# A nanobody against a nucleotidyl transferase domain

An exposed protein face rich in arginine and lysine poses an awkward chemical problem. These side chains end in positive charges that are costly to take out of water, yet their long stems can pack like hydrocarbons. A binder must balance pairing with the tips against covering the stems and their nonpolar neighbours.

The target here was a polymerase nucleotidyl transferase domain-containing protein from the Patescibacteria group, possibly just one domain of it.

Target sequence: MAAKIHLDQALLSQVRHYQENLTNAGIKARLIIFGSQAKKKAKPWSDIDVCVVSDIFGKNRHTERVRLMRLTDEISLDIEPHPYHPKDLADKWDPLAQEIRKYGVAWREAAP

Starting nanobody: EVQLVESGGGLVQAGGSLRLSCVASGITLLWYFMAWYRQPPGNERDWVATILEGDTFYADSVKGRFTVSRDNAKNTLYLQMNSLEPEDTATYYCWDIVNEIWGQGTLVTVSS

Predicted complex (target, then binder):
């Protein structure tokens, strides 16, 4: 049990759809939900911040983020993906990694 | 309160093996997002491996030699280290990404 923040079922459905898009594109990744959706009451217009953890990331964050953004098409809520290599989540100089570590909610789907 | 305790370190000859353990107390944690780090003498802490929902990721320097596993019934994360080299000499730490908790570390010394 990663985090103690309750998430809206509609949000979880959108995140599941995004995970399916990643899988269909051949990207093996784990998702962590964070930001306003994870910490506090979300407004209807709020983006869903999703950390996408995979060992294929960590080389060129801009290019990696563009790739991840292309996979948000057809999702009704705005997903804001953030690519992370697993090692980069420990970076104490990265405020976003700090937020993810402290407040992130790990997404789980059915076991393999 | 959650605590992590590493054990299993010691002095070993090059080419040898050790298995490190990281035991969690405070207990209802799911071990789905944990990492191993190491700090060589006089150096900064380096990432070694991450386990995320059963997927494992490894630093290039340890791939094929180190294996992360877990035993959920014992609340224990393991690091199996084979074919040890003097460059693996370090204090090894486990890290709970979600709770931002480090253990106290266990020293591994590999003699040539």
């Amino acid at each position: 049990m990663a985090a103690k923040i309750h998430l809206d079922q509609a949000l979880l459905s959108q995140v599941r759809h995004y995970q399916e898009n990643l899988t269909n594109a051949g990207i093996k990744a784990r998702l962590i939900i964070f930001g306003s959706q994870a910490k506090k009451k979300a407004k209807p217009w709020s983006d869903i911040d999703v950390c996408v953890v995979s060992d294929i990331f960590g080389k060129n964050r801009h290019t990696e983020r563009v790739r991840l953004m292309r996979l948000t098409d057809e999702i009704s809520l705005d997903i804001e993906p953030h690519p992370y290599h697993p090692k980069d989540l420990a970076d104490k100089w990265d405020p976003l990694a700090q937020e993810i570590r402290k407040y992130g909610v790990a997404w789980r789907e059915a076991a393999p | 309160e959650v605590q992590l305790v590493e054990s299993g370190g010691g002095l070993v000859q090059a080419g040898g093996s050790l298995r490190l353990s990281c035991v969690a107390s405070g207990i209802t944690l799911l071990w789905y997002f944990m990492a191993w780090y190491r700090q060589p003498p006089g150096n900064e802490r380096d990432w070694v491996a991450t386990i995320l929902e059963g997927d494992t990721f490894y630093a290039d320097s340890v791939k094929g030699r180190f294996t992360v596993s877990r035993d959920n019934a014992k609340n224990t994360l393991y690091l199996q280290m084979n074919s040890l080299e003097p460059e693996d000499t370090a204090t090894y730490y486990c890290w709970d990404i979600v709770n931002e908790i480090w253990g106290q570390g266990t020293l591994v010394t590999v003699s040539s």

Every structure and effect on binding below came from computation, not experiment. Residues are numbered sequentially along each chain, without an antibody numbering scheme. Each variant carried swaps in the binder and was compared with the incumbent, the best design up to that point.

## CDR2 and CDR3

The starting nanobody had no reliable modelled placement, so its D55 and E100 had no identifiable partners when D55A+E100Y was tried. The predicted effect on binding was neutral. The variant could not be placed reliably either, so it said little about these positions, and neither swap was kept.

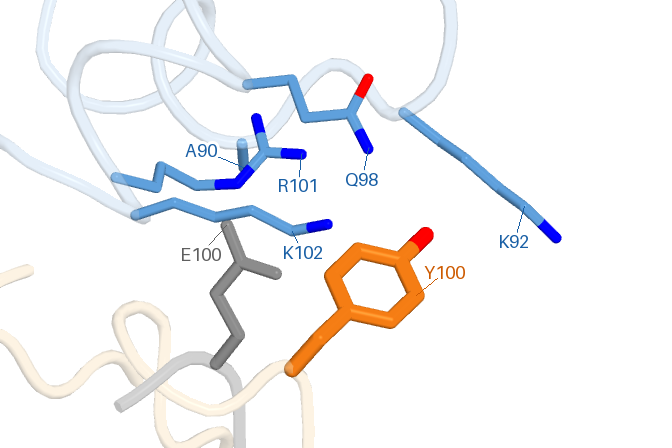
Binder swap E100Y, with the old side chain in gray, the new one in orange, and target A90, K92, Q98, R101 and K102 in blue. Each close-up shows one of several predicted models, with close polar atoms joined by dashes; the text follows the consensus of the predictions, so the two can differ.

F57W changed a CDR2 phenylalanine that likewise had no known partners. Given this swap, the binder was predicted to bind far better, and the variant became the incumbent. A definite pose emerged, with W57 lying against target R30, V53, D55 and P86. The larger indole ring probably anchored the nanobody by spanning an arginine stem and nearby nonpolar side chains.

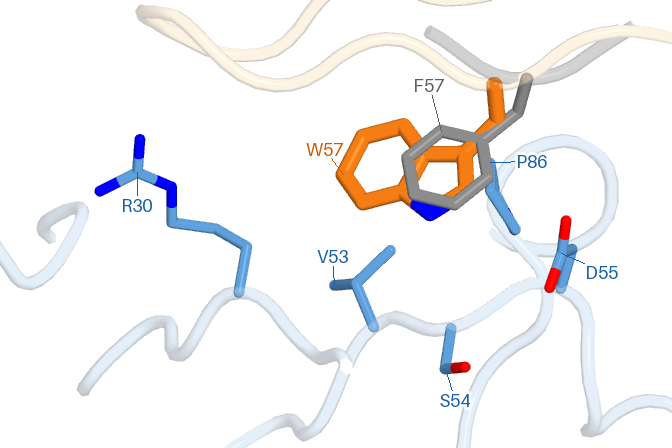
Binder F57W near target R30, V53, S54, D55 and P86.

I97A+V98P altered CDR3, where I97 rested on target R101 and V98 only grazed it. This variant was expected to bind more tightly than the incumbent, and both swaps were carried forward. A97 still packed against R101, P98 brushed target R101 and K102, and binder W95 gained contact with R101. A smaller side chain and a stiffer loop may have let the tryptophan settle, though neither swap was tested alone.

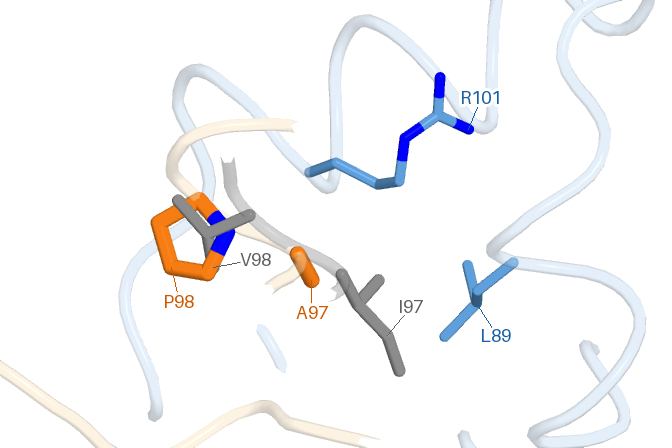
Binder I97A+V98P near target L89 and R101.

A97Q+E100D changed two residues that packed against target R101, with E100 also forming a salt bridge to it. Set against the incumbent, the variant came out about the same in predicted binding and was dropped. Q97 only skimmed target L89 and R101, and D100 had no lasting partner. Binder F33, however, gained packing on target I32 and R101, which may have offset those losses.

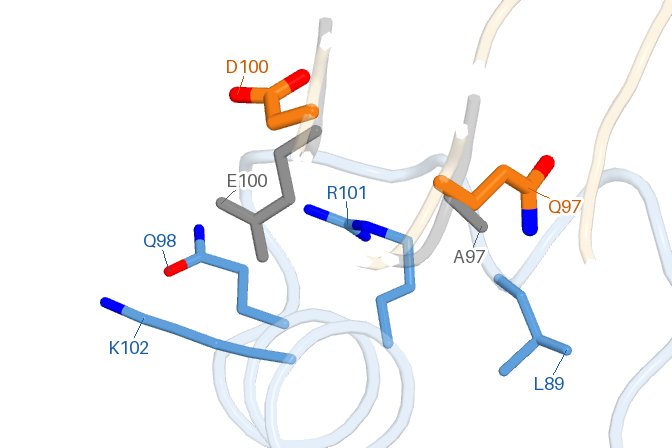
Binder A97Q+E100D near target L89, Q98, R101 and K102.

W95E+E100Y removed both the tryptophan covering target A90 and R101 and the glutamate paired with R101. Versus the incumbent, predicted binding was far worse. E95 hardly reached A90, and binder A97 lost its packing on R101. Y100 lay against target K92 and R101 and hydrogen-bonded to the latter, but these and other new contacts apparently could not replace a broad ring and a charge pair.

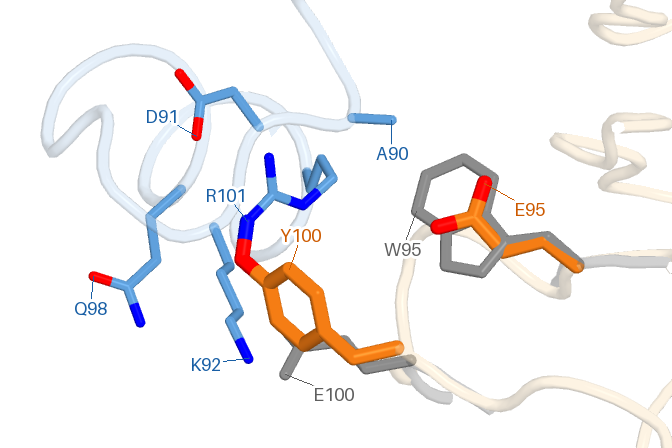
Binder W95E+E100Y near target A90, D91, K92, Q98 and R101, with the old binder superimposed on the new pose.

L52V+E100K shortened a CDR2 leucine seated on target R30 and I32, and reversed the charge facing target R101. The computed effect on binding was strongly negative. No dependable pose remained. Repulsion between lysine and arginine was a plausible cause, as was valine's shorter reach, and the variant could not distinguish them.

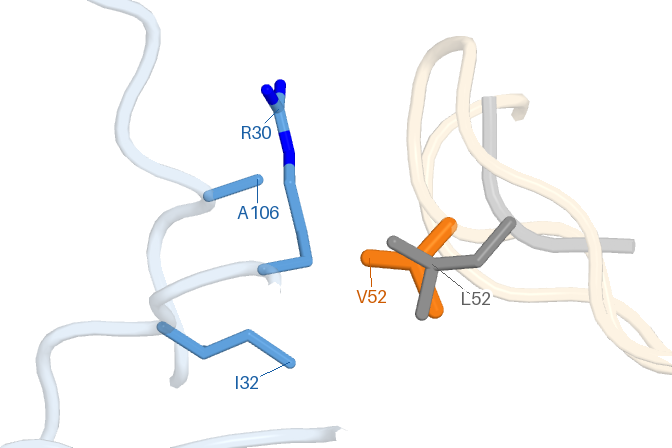
Binder L52V near target R30, I32 and A106.

## CDR2 and the surface around target R30

E53I+D55T replaced two binder acids: E53, in faint contact with target R30 and A106, and D55, salt-bridged to R30. With these swaps, the binder was predicted to bind better, and both were kept. I53 packed against target R30, A106 and R108, and T55 against R30. Elsewhere, binder F33 met target I32, framework W47 met target P86, and W57 reached target S54. Covering the arginine stems and the alanine seemed to be worth more than the lost salt bridge.

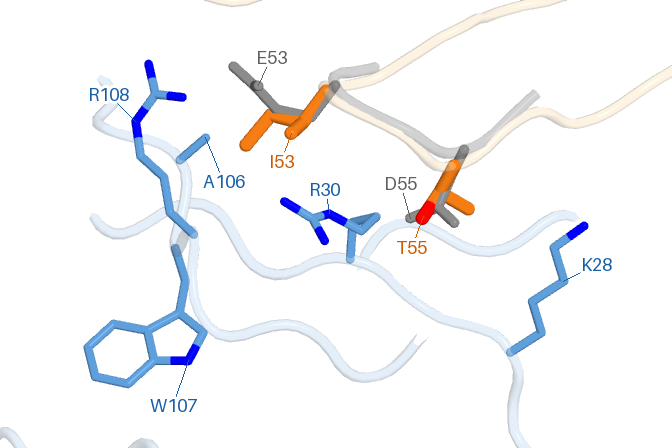
Binder E53I+D55T near target K28, R30, A106, W107 and R108.

T50I+L52I changed a threonine resting on target P86 and a leucine now contacting target R30, I32 and V53. The variant was expected to bind less tightly than the incumbent and was discarded. I50 extended to target K87, but I52 held the leucine's partners only loosely. CDR1 also shifted, gaining contacts around target A90 and R101 while losing those to I32, A106 and R108. Extra bulk at binder position 50, or branching close to the backbone at 52, may have disturbed the fit.

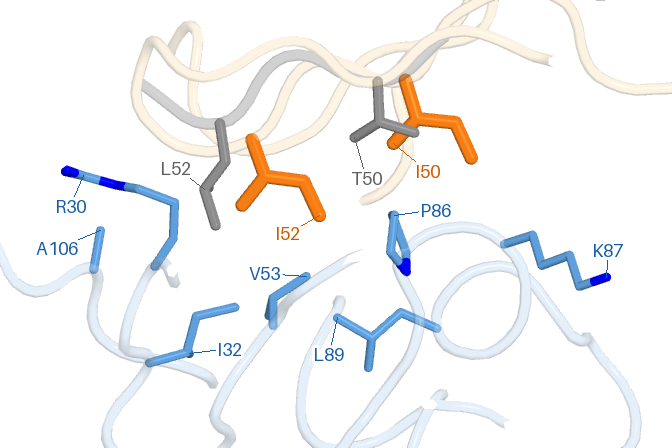
Binder T50I+L52I near target R30, I32, V53, P86, K87, L89 and A106.

## CDR1 and the neighbouring loops

W31M+G54D+E100D involved all three loops. Binder W31 lay on target A106, G54 had no regular partner, and E100 packed and paired with target R101. In the comparison with the incumbent, the variant was the tighter predicted binder, and all three swaps stayed.

D54 formed a salt bridge with target R30, and D100 kept the one with R101. M31 made no consistent contact and binder L30 lost a backbone hydrogen bond to target R108, but binder Y32 took over A106. Restoring an acid beside R30 while retaining the nonpolar packing was a plausible source of the gain, though no variant isolated it.

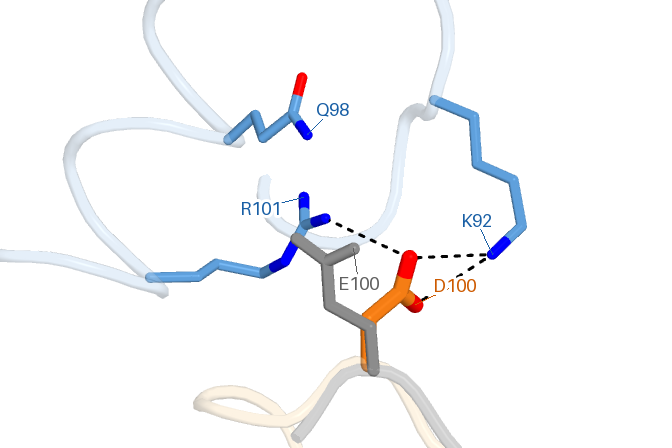
Binder E100D near target K92, Q98 and R101.

M31D+I53L+T56V changed the unengaged methionine, the isoleucine on target R30, A106 and R108, and a threonine making a backbone hydrogen bond to target K28. Versus the incumbent, it bound about equally well in the model and was not adopted. D31 paired with R108 and L53 kept the isoleucine's partners. However, V56 lost K28, binder Y32 left A106, and binder L52 left target V53. Gains and losses seemed to cancel.

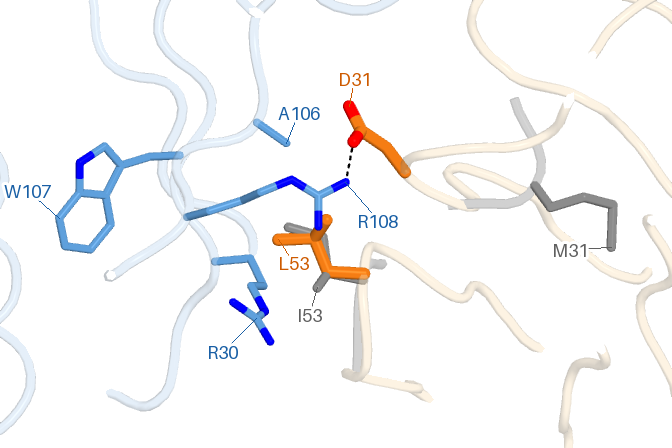
Binder M31D+I53L near target R30, A106, W107 and R108.

F33E+I53V+P98E replaced the phenylalanine on target I32 and L89, the isoleucine on target R30, A106 and R108, and the proline at the fringe of target R101 and K102. The predicted effect on binding was strongly negative. E33 only brushed target P86 and L89, V53 lost A106, and E98 contacted the target's N-terminal M1 and A2. A carboxylate would be a poor substitute for a ring on a hydrophobic patch, although losing the proline could also have unsettled CDR3.

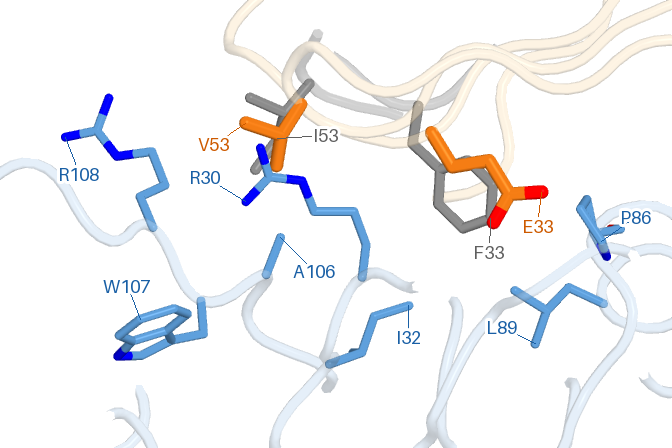
Binder F33E+I53V near target R30, I32, P86, L89, A106, W107 and R108.

F33S+T55A shrank the same phenylalanine, along with the threonine lying on target K28 and R30. Given these swaps, the binder was expected to bind far worse. S33 merely grazed target R101, and A55 had no persistent contact. Both variants lacking F33 had fared very poorly, suggesting that target I32 and L89 needed nonpolar cover, but each carried other swaps that could share the blame.

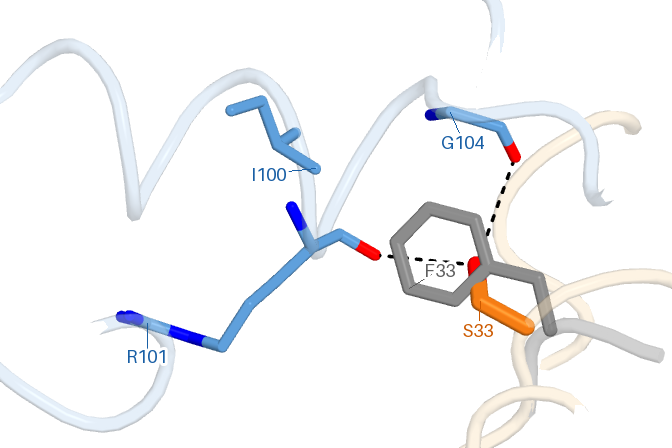
Binder F33S near target I100, R101 and G104, with the old binder superimposed on the new pose.

## Contacts with the helices, strands and loops

T50I+D100E enlarged the threonine on target P86 and lengthened the acid paired with target R101. The variant was predicted to bind less tightly than the incumbent. E100 retained the salt bridge, and I50 again reached target K87. Yet binder F33 lost target I32, W47 lost target P86, and framework K63 lost its salt bridge to target D55. Since both T50I variants declined and lost the F33 contact with I32, crowding by the isoleucine was the likelier explanation.

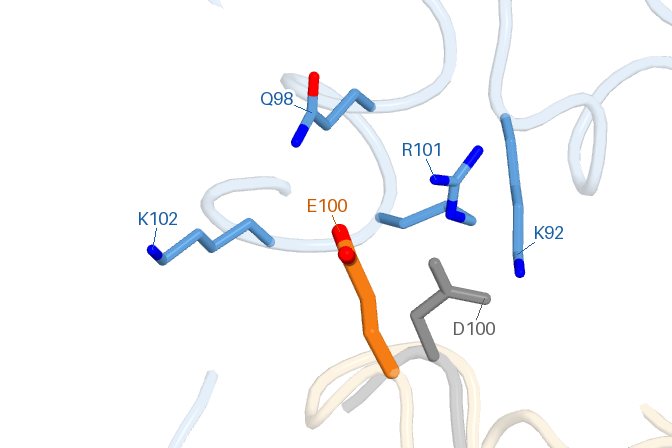
Binder D100E near target K92, Q98, R101 and K102.

Y32W+T56Q changed the tyrosine on target A106 and the threonine bonded to target K28. Between variant and incumbent, predicted binding was about the same, so the incumbent stood. W32 kept A106 and added target I32, to no evident benefit. Q56 preserved the backbone hydrogen bond. Because valine had lost that bond, the side chain or neighbouring swaps may still have influenced the loop's shape.

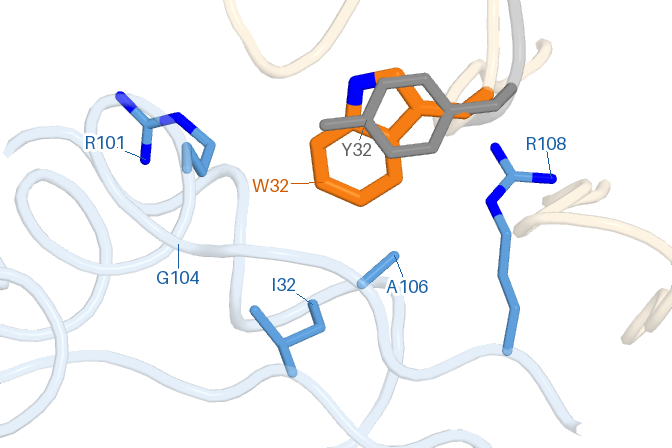
Binder Y32W near target I32, R101, G104, A106 and R108.

I53D+W57Q made two hydrophobic residues polar. I53 covered target R30, A106 and R108, while W57 by now spanned target A29, R30, V53, S54, D55 and P86. Versus the incumbent, computed binding was far worse. D53 salt-bridged to R30 but lost A106 and R108. Q57 retained only the packing on P86 and added a hydrogen bond to the backbone of target V53. The new polar contacts apparently could not repay the lost surface, consistent with the earlier gain from F57W.

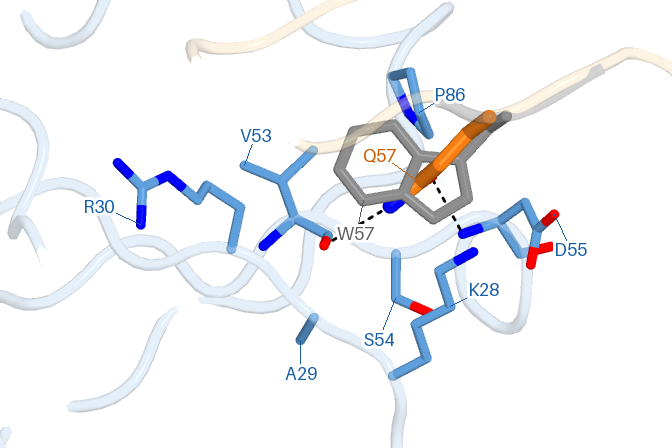
Binder W57Q near target K28, A29, R30, V53, S54, D55 and P86.

I53V, alone this time, trimmed the side chain on target R30, A106 and R108. Its modelled effect on binding was neutral, and isoleucine stayed. Valine kept both arginines and gave up A106, so that contact seemed dispensable here. The earlier decline with F33E+I53V+P98E therefore probably arose from the other swaps.

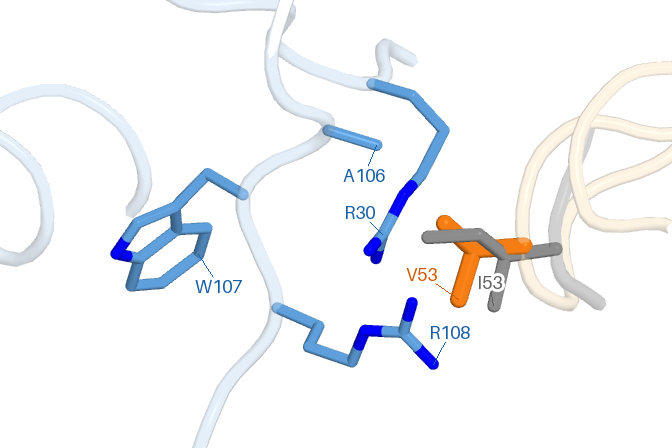
Binder I53V near target R30, A106, W107 and R108.

T55Q lengthened the threonine resting on target K28 and R30. With this swap, the binder was expected to bind much as before, and it was not kept. Glutamine packed against the same residues, suggesting that either neutral polar side chain could cover their stems.

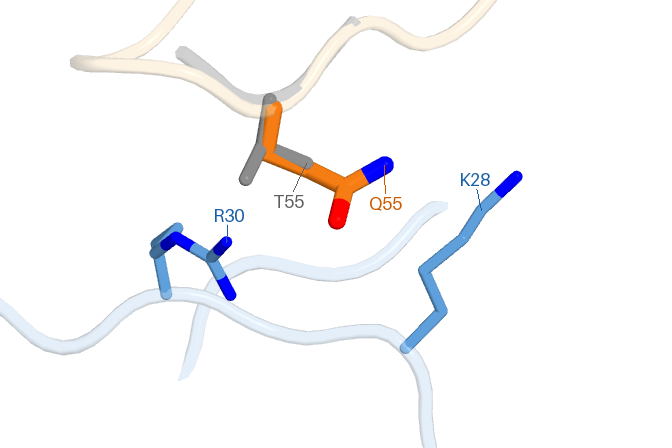
Binder T55Q near target K28 and R30.

## What the target asked of a binder

The best design carried W31M+E53I+G54D+D55T+F57W+I97A+V98P+E100D. It had a confidently modelled interface and far better predicted binding than the start.

Final sequence: EVQLVESGGGLVQAGGSLRLSCVASGITLLMYFMAWYRQPPGNERDWVATILIDTTWYADSVKGRFTVSRDNAKNTLYLQMNSLEPEDTATYYCWDAPNDIWGQGTLVTVSS

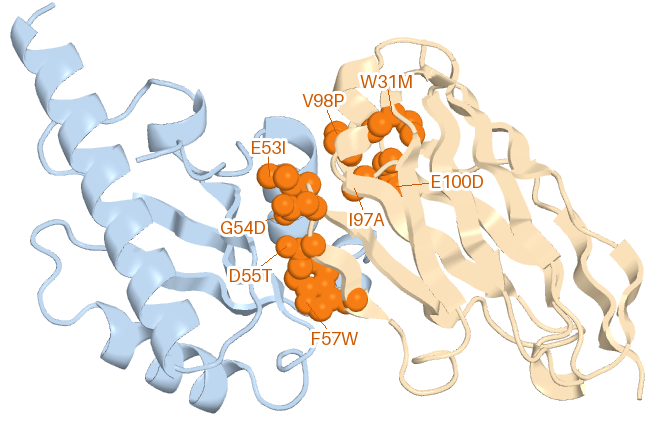
The whole final complex, with the target in pale blue, the binder in pale orange, and side chains that differ from the start as orange spheres.

The predictions favored broad nonpolar cover, above all tryptophan at binder position 57, across target R30, V53, P86 and their neighbours. The evidence was less direct for F33 on target I32 and L89, L52 on target R30, I32 and V53, and W95 on target A90 and R101. Binder position 53 suited an aliphatic residue against target R30 and R108, with isoleucine, valine and leucine all tolerated.

Around this packing, the models favored acids at binder positions 54 and 100, facing target R30 and R101, and threonine or glutamine at 55. The binder's A97 and P98 suited CDR3, with A97 making a backbone hydrogen bond to target R101. Its T50 and framework W47 sat on target P86, while K63 paired with target D55.

The changes to avoid, on mostly combined swaps, were small or polar replacements for F33, W57 and W95, isoleucine at 50, β-branched residues at 52, and a positive charge at 100. Despite the site's many basic residues, the predictions favored added acids only where the hydrophobic packing stayed intact.